The target was a NadR/Ttd14 AAA domain-containing protein from the Terrabacteria group.

Target sequence: MVKKYVLTGGPGAGKTSLLIYLEMLGELTIREASEDLIRYQHALGVAPRLDPNFEEKVLKLQLSRERNISPTWHRVFLDRGLLDVLGYYQFLNINPSELMQSVIQRLQQEKVYEKIFLIEHQRVIETTSIRIENIEQALYIEKLQAENYKQFGYEVIRIPFDSVKVRTEMILSNL

Starting nanobody (VHH), numbered sequentially along the chain: DVQLQASGGGSVQAGGSLRLSCVASQNVSRFFNVGWYRQVPGSQRERVALIALGEIRYAGSVEGRFTISRDNAKNSIYLQMNNLKPEDSAVYYCRALRYEHYWGQGTQVTVSS

In silico complex, binder last:
Amino acid sequence: MVKKYVLTGGPGAGKTSLLIYLEMLGELTIREASEDLIRYQHALGVAPRLDPNFEEKVLKLQLSRERNISPTWHRVFLDRGLLDVLGYYQFLNINPSELMQSVIQRLQQEKVYEKIFLIEHQRVIETTSIRIENIEQALYIEKLQAENYKQFGYEVIRIPFDSVKVRTEMILSNL
Amino acid sequence: DVQLQASGGGSVQAGGSLRLSCVASQNVSRFFNVGWYRQVPGSQRERVALIALGEIRYAGSVEGRFTISRDNAKNSIYLQMNNLKPEDSAVYYCRALRYEHYWGQGTQVTVSS
């Protein structure tokens, strides 16, 4: 059975760089559904974050990608998981759809992921007020995502801020 | 402790305009997200407009007619509502998130045909 490893955290924590580096090392990866959907909708001339159903479309794409993981894979690294999508529903104050409710129920009953890696944002705050506000929001989302995974019974392994190489070594040594 | 004071509601004929205001007791630039919601009796609150994650989002039913904005100098959040329809009649609430959720007391909008 394929082992699914989730990288979670706040925006700007460096998850994309880690996933690219893992991919360069030969690991199989699944990109963040929201980033790809944004890119796709921009190519169609649509403003994706103005779409009132955007988060629901993200949920559907995440479910599709996770369902289509080849059973022949040994392991796969995911840029966010289903509980990250729930975290954004909570952050954006979106009422859970019937689909989201069914996902919540399934995740309460089944362990889908092998381990959860929390990619921590840098704790040192720069002096500009805009950077301070962006970091505070990122840390709030980081905590929200970690709490959701913990509440659903997952061990959440903290990956402190460091170079891409060191963080990747931490991840691979904790599989 | 954050307080939100909503105002600007009232009665207007269909096709008319209203501007809702929400004054915060603290700096609105510090909120993680800010938005406007509406509620008709017997229904759940519906998100109408939101500023979050560097983007503005609207409900499909108000797209192109409503504009949310934020004025940091006045600690205020606005909803400009143009081309109002009878189905826009509701109590409108402003909301903000900063570690906790804060709601205004609501302001009634009534659109007559």
């Amino acid at each position: 059975m394929v082992k699914k490893y989730v990288l979670t955290g706040g925006p700007g924590a460096g998850k994309t760089s880690l996933l690219i580096y893992l991919e360069m090392l030969g690991e199989l990866t699944i990109r963040e559904a929201s980033e790809d959907l944004i890119r796709y909708q921009h190519a169609l001339g649509v403003a994706p974050r103005l779409d009132p159903n955007f988060e629901e479309k993200v949920l559907k794409l995440q479910l599709s990608r996770e369902r289509n993981i080849s059973p022949t894979w040994h392991r796969v690294f995911l840029d966010r998981g289903l509980l990250d999508v729930l975290g954004y529903y909570q952050f954006l104050n979106i009422n859970p759809s019937e689909l989201m409710q069914s996902v919540i129920q399934r995740l309460q009953q089944e362990k889908v992921y092998e381990k959860i890696f929390l990619i921590e944002h840098q704790r040192v705050i720069e002096t500009t007020s805009i950077r301070i506000e962006n970091i505070e929001q990122a840390l709030y989302i980081e905590k929200l995502q970690a709490e959701n995974y913990k509440q659903f019974g997952y061990e959440v392994i903290r990956i402190p801020f460091d170079s891409v190489k060191v963080r990747t070594e931490m991840i691979l040594s904790n599989l | 402790d954050v307080q939100l004071q909503a105002s600007g509601g009232g009665s207007v004929q269909a096709g008319g305009s209203l501007r809702l205001s929400c004054v915060a007791s603290q700096n609105v630039s510090r909120f993680f997200n800010v938005g406007w919601y509406r509620q008709v009796p017997g229904s759940q609150r519906e998100r109408v407009a939101l500023i979050a994650l560097g983007e503005i989002r609207y409900a499909g039913s108000v797209e192109g007619r409503f504009t949310i904005s934020r004025d940091n100098a006045k600690n205020s959040i606005y909803l400009q509502m143009n081309n109002l329809k009878p189905e826009d009649s509701a109590v409108y609430y402003c909301r903000a998130l900063r570690y906790e959720h804060y709601w205004g007391q609501g302001t009634q909008v009534t659109v007559s045909s």

All structures were computer models, and all effects on binding were predicted from them rather than measured.

## Trial 1: R30K, R57K, L97F

With the starting design as the reference, R30K in CDR1, R57K in CDR2 and L97F in CDR3 were together predicted to impair binding. R30 and R57 had formed salt bridges with target E136 and E55, respectively, while L97 lay against target F91 and Y140. Lysine preserved both charges, but the variant could not be placed reliably on the target, leaving the cause unresolved.

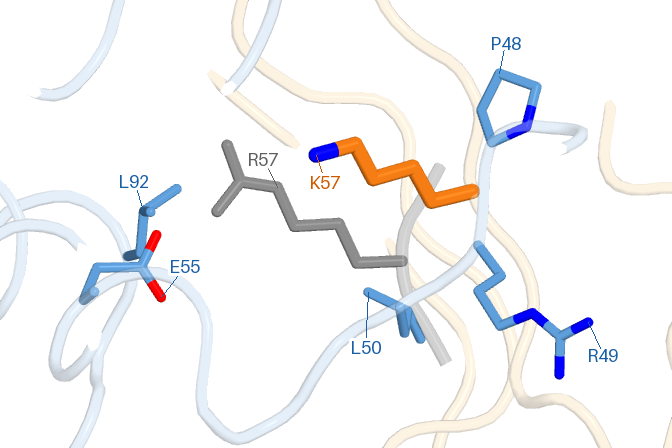
R57K, with the old side chain in gray, the new one in orange, and target P48, R49, L50, E55 and L92 in blue. The close-ups each come from a single predicted structure, whose polar contacts are dashed; only those that persist from model to model count as bonds in the text.

## Trial 2: S29K, L97Y

Combining S29K in CDR1 with L97Y gave a much poorer predicted binder. S29 had only grazed target E133, whereas L97 contacted the rings of target F91 and Y140. A larger, more polar tyrosine may have suited that hydrophobic patch poorly, although no dependable complex emerged to distinguish the two substitutions.

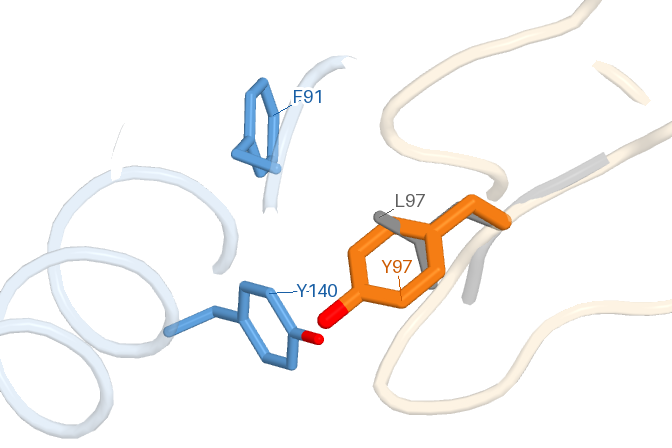
L97Y overlaid on the reference pose, with target F91 and Y140.

## Trial 3: S29F, L97G

When S29F was paired with L97G, predicted affinity decreased sharply. The binding geometry was uncertain, but glycine necessarily removed the side chain that had met target F91 and Y140, and may have loosened CDR3. Phenylalanine near the acidic target E133 could also have contributed.

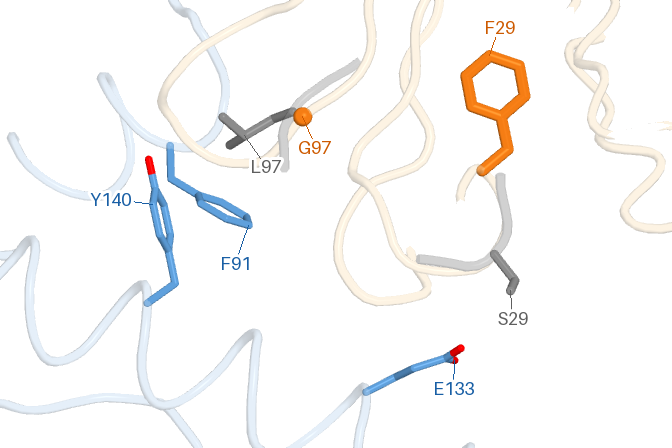
L97G and S29F superimposed on the reference pose, with target F91, E133 and Y140.

## Trial 4: S29T, F32Y, L97E

The variant carrying S29T, F32Y and L97E was predicted to bind far more weakly. In the reference, F32 of CDR1 nestled among target F91, E136, Q137 and Y140, sharing both aromatic partners with L97. Burying a new hydroxyl and a carboxylate there would probably be costly, though the variant's contacts could not be established.

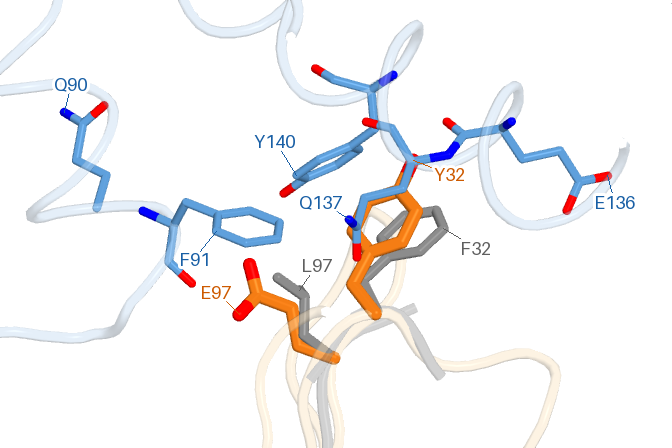
F32Y and L97E overlaid on the reference pose, with target Q90, F91, E136, Q137 and Y140.

## Trial 5: R95Y

The single substitution R95Y in CDR3 was predicted to improve binding greatly. Both side chains rested against N93 in a target loop, but the rigid, neutral ring plausibly suited that amide better than a flexible, charged arginine. Binder Y37 also gained a hydrogen bond to the backbone of target N93, and binder N33 gained packing against target F91. This variant became the reference.

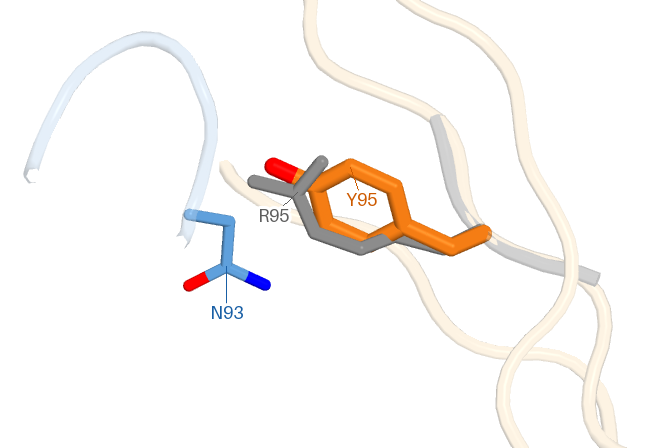
R95Y beside target N93.

## Trial 6: N33D, L53I, Y99Q

N33D in CDR1, L53I in CDR2 and Y99Q in CDR3 made the design far inferior by the score. N33 had hydrogen-bonded to the backbone of target F91, L53 had contacted target Y88, F91 and L92, and Y99 had leaned against target Y140. Aspartate lacks asparagine's hydrogen-bond donor, which offered one explanation, but the variant's placement was too uncertain to assign a cause.

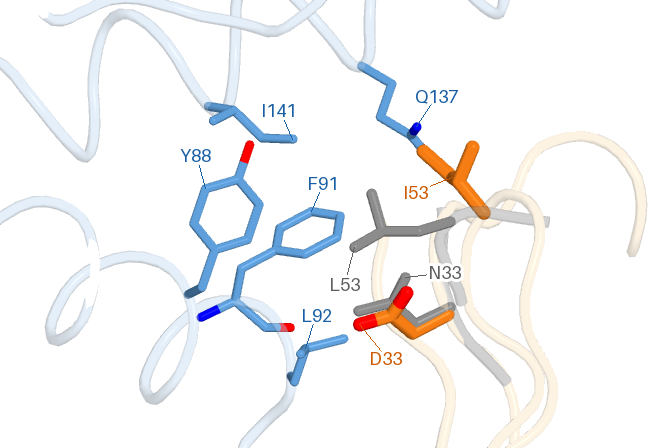
L53I and N33D mapped onto the reference pose, with target Y88, F91, L92, Q137 and I141.

## Trial 7: N33Y, I56L

With N33Y and the CDR2 substitution I56L, predicted affinity decreased steeply. I56 had made only marginal contact with target R49 and L50, whereas N33 both touched target F91 and bonded to its backbone. Tyrosine may have been too bulky to replace the small amide, although no reliable model of the complex supported this inference.

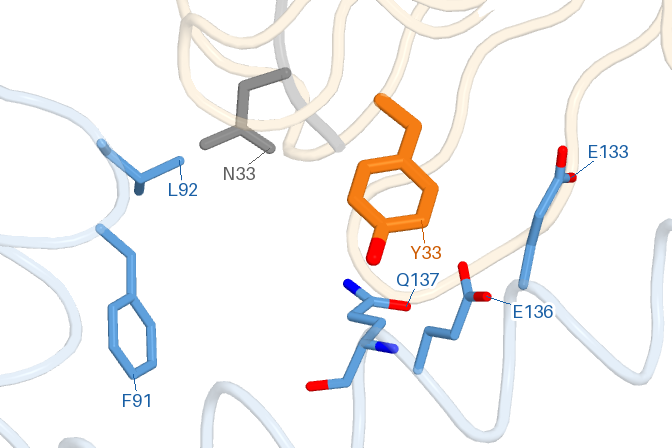
N33Y among target F91, L92, E133, E136 and Q137.

## Trial 8: L50F, I56W

Introducing L50F and I56W into CDR2 produced a poorer predicted binder. F50 contacted target L92 as leucine had. W56 merely brushed target L50, where isoleucine had brushed both target R49 and L50. The aromatic side chains thus appeared to add bulk without finding new partners.

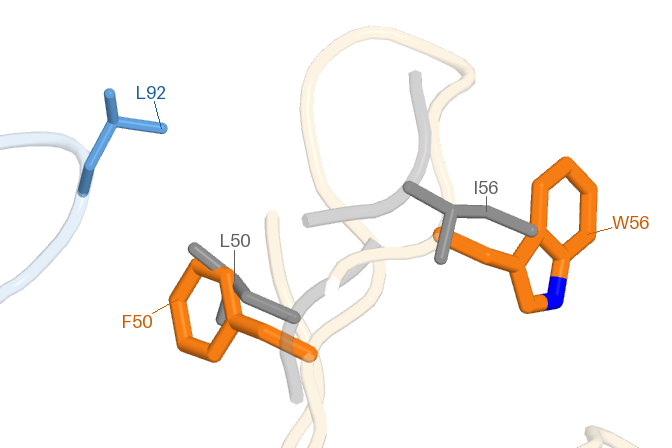
Binder L50F and I56W with target L92.

## Trial 9: L97F, Y99K

L97F together with Y99K left predicted affinity essentially unchanged, and the reference was retained. F97 kept the contacts with target F91 and Y140, and K99 still lay along target Y140. Binder H101 gained contact with target N93, while binder Y37 lost its packing and backbone hydrogen bond there, and binder L50 parted from target L92. These changes may have offset one another.

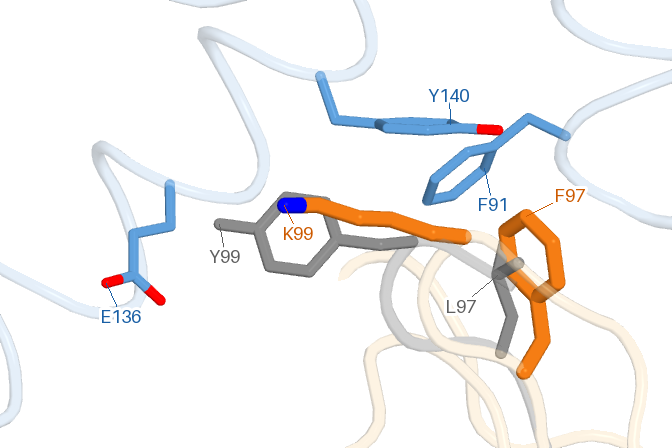
L97F and Y99K with target F91, E136 and Y140.

## Trial 10: F31L, Y58D, R98Y

The design bearing F31L in CDR1, Y58D in CDR2 and R98Y in CDR3 was predicted to bind more tightly and became the reference. Position 31 had no persistent target contact before or after. Y58 had skimmed target P52, whereas D58 settled against target L50. Y98 replaced arginine's salt bridge to target E136 with a hydrogen bond and packing.

Binder Y99 also engaged target E136, and the backbone of binder F32 bonded to target Q137, although L53 lost contact with target Y88 and L97 with target Y140. A closer fit around target E136 may have helped, but no substitution was tested alone.

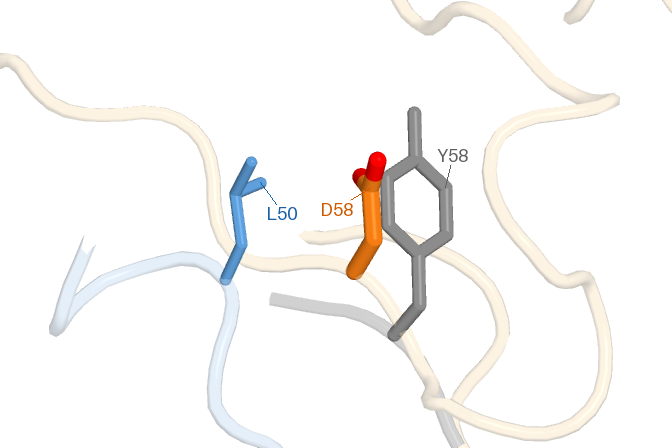
Y58D beside target L50.

## Trial 11: N33G, L53M

N33G and L53M were jointly predicted to impair binding severely. Glycine gave up asparagine's packing and hydrogen bond with target F91. M53 still met target F91 but exchanged target Q137 for Y88 and I141. Elsewhere, binder F32 lost its bond to target Q137 and R57 left target L92, while R47 reached target I94. The new hydrophobic contacts apparently could not make up for the losses.

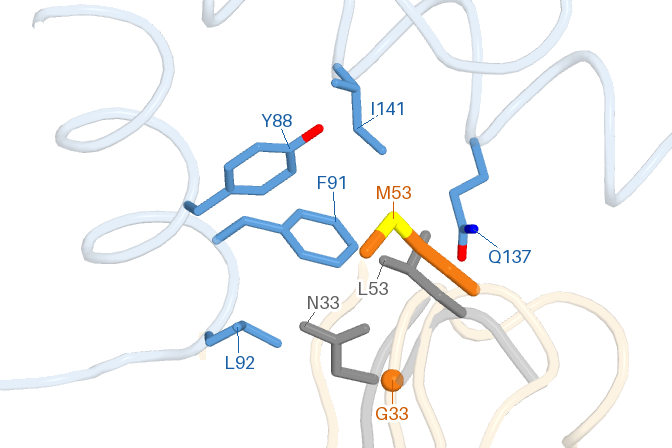
L53M and N33G with target Y88, F91, L92, Q137 and I141.

## Trial 12: F32W, N33D, L53D

The combination of F32W, N33D and L53D was a far poorer predicted binder. F32 had fitted against target E136, Q137 and Y140, and both N33 and L53 had touched target F91. No trustworthy arrangement was obtained, but two carboxylates beside that nonpolar ring, or crowding by tryptophan, could have been responsible.

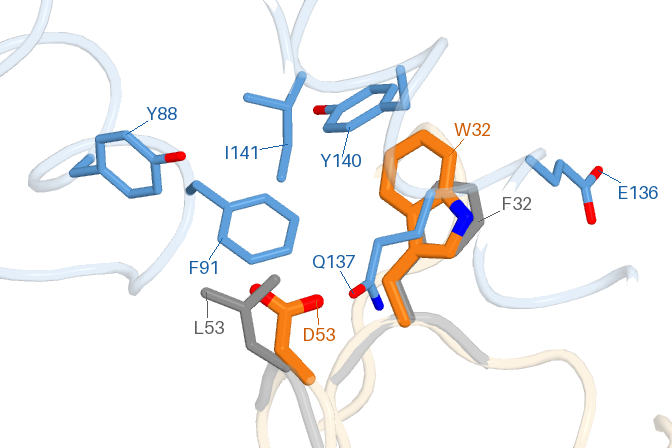
L53D and F32W superimposed on the reference pose, with target Y88, F91, E136, Q137, Y140 and I141.

## Trial 13: D58E, Y98L, Y99M

After D58E, Y98L and Y99M, predicted affinity decreased greatly. E58 traded contact with target L50 for a main-chain hydrogen bond with target R49. Both tyrosines had hydrogen-bonded to target E136, whereas their nonpolar replacements only grazed target Y140. Loss of the E136 interactions was a plausible cause, even though L97 regained contact with target Y140.

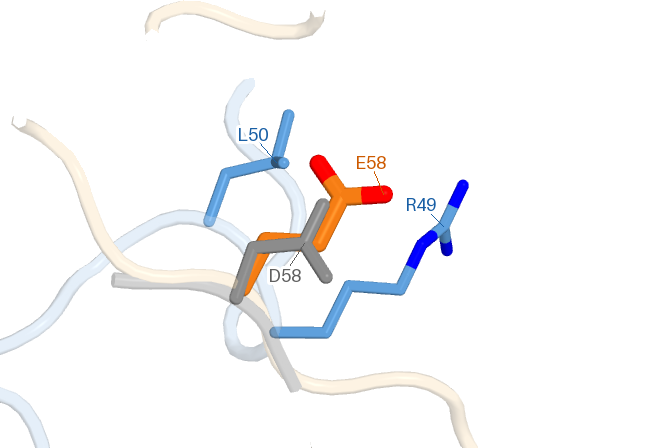
D58E with target R49 and L50.

## Trial 14: L97I, Y98R

Pairing L97I with the reversion Y98R gave a design much inferior by the score. L97 had contacted target F91, and Y98 had bonded to target E136; their replacements could not be positioned with confidence. Because arginine had been accommodated at position 98 earlier, the branching of isoleucine close to the backbone may have contributed.

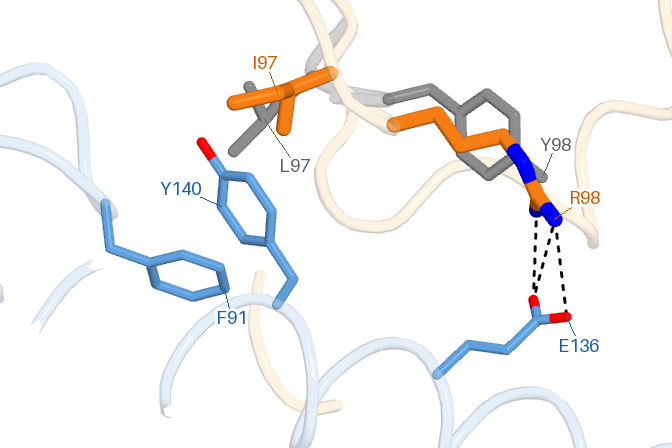
Y98R and L97I with target F91, E136 and Y140.

## Trial 15: L97A

L97A alone was predicted to impair binding greatly. Leucine had reached target F91, whereas alanine made no lasting contact with the target. This isolated change suggested that position 97 needed enough hydrophobic bulk to reach the aromatic patch, consistent with the tolerance of phenylalanine in trial 9.

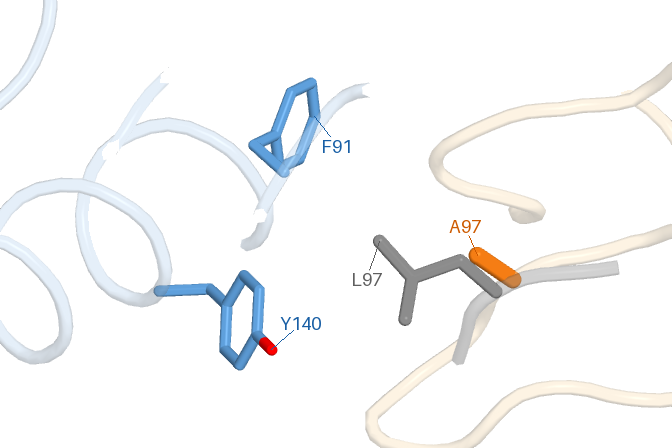
L97A with target F91 and Y140.

## Trial 16: S29E, L50S

With S29E and L50S, predicted affinity increased, and the variant became the reference. S29 had scarcely reached target E133, whereas E29 formed a salt bridge with target R131, despite lying near the like charge of E133. S50 gave up leucine's contact with target L92.

Binder N33 and Y37 gained hydrogen bonds to the backbone of target L92, while R47 lost its own and moved against target I94. The F32 bond to target Q137 and N33 packing against target F91 also disappeared. Either the salt bridge or the rearranged backbone bonds could have accounted for the gain.

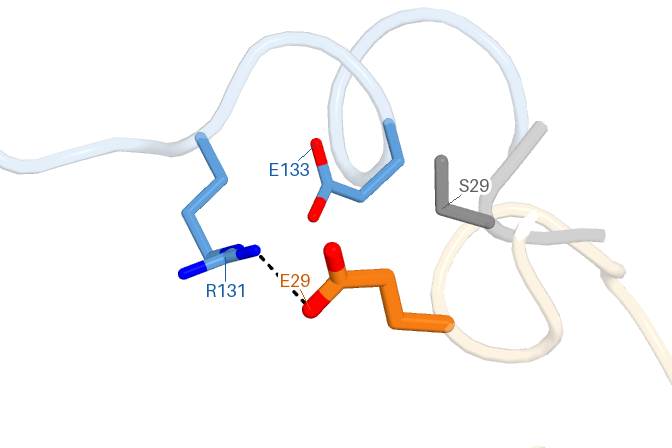
S29E with target R131 and E133.

## Trial 17: Y98E

The Y98E variant was predicted to bind much more weakly. Tyrosine had lain against target E136 and hydrogen-bonded to it, but glutamate found no stable partner, probably because the two carboxylates repelled each other. Binder L53 also lost contact with target Y88, and binder E55 its hydrogen bond to target H42. E29 was no longer close to target E133, but any relief was evidently insufficient.

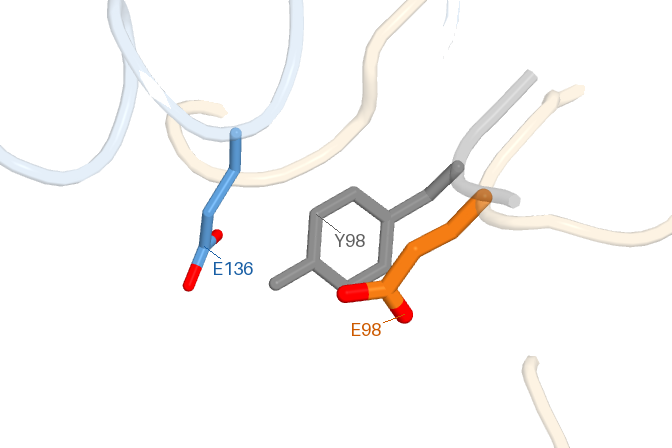
Y98E beside target E136.

## Trial 18: Y99E

Y99E yielded a poorer predicted binder. Tyrosine had rested against target Y140, which glutamate hardly reached, and the salt bridge between binder E29 and target R131 was lost. Since lysine had preserved the Y140 contact in trial 9, reduced packing and negative charge near target E136 seemed likelier causes than loss of aromaticity itself.

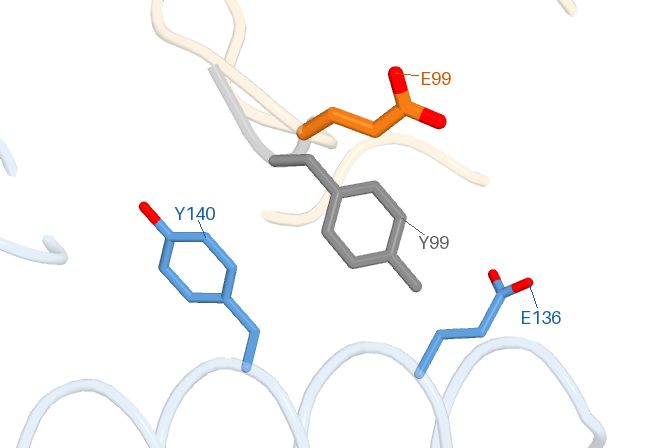
Y99E with target E136 and Y140.

## Final design and target preferences

The best design came from trial 16 and was predicted to bind far more tightly than the starting nanobody, through a confidently modelled interface. It carried S29E, F31L, L50S, Y58D, R95Y and R98Y.

Final sequence: DVQLQASGGGSVQAGGSLRLSCVASQNVERLFNVGWYRQVPGSQRERVASIALGEIRDAGSVEGRFTISRDNAKNSIYLQMNNLKPEDSAVYYCYALYYEHYWGQGTQVTVSS

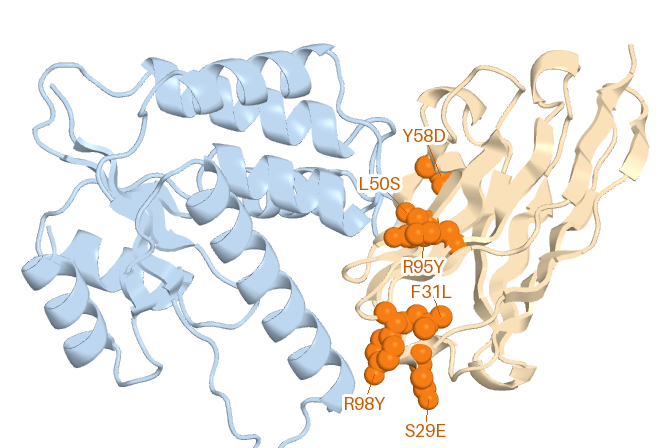
The whole final complex, with the target in pale blue, the binder in pale orange and side chains differing from the start as orange spheres.

The predictions favored hydrophobic cover for target Y88, F91 and Y140, supplied by binder F32, L53 and L97, of which only L97 was tested alone. Beside this patch, they favored hydrogen-bond donors, N33 and Y37, facing the target backbone from F91 to N93. Tyrosine at position 95, against target N93, gave the clearest individual gain.

Around this core, the predictions favored tyrosine at 98 against target E136, which also paired with binder R30, and a side chain at 99 able to lie along target Y140. Acidic residues at 29 and 58 met target R131 and R49 in the final model, although each arrived with other substitutions.

The predictions argued against shrinking position 97 and against glutamate at 98 or 99. Less directly, because the evidence came from combined substitutions, they also disfavored replacing N33, placing charge against target F91, and adding aromatic bulk at binder positions 50 and 56.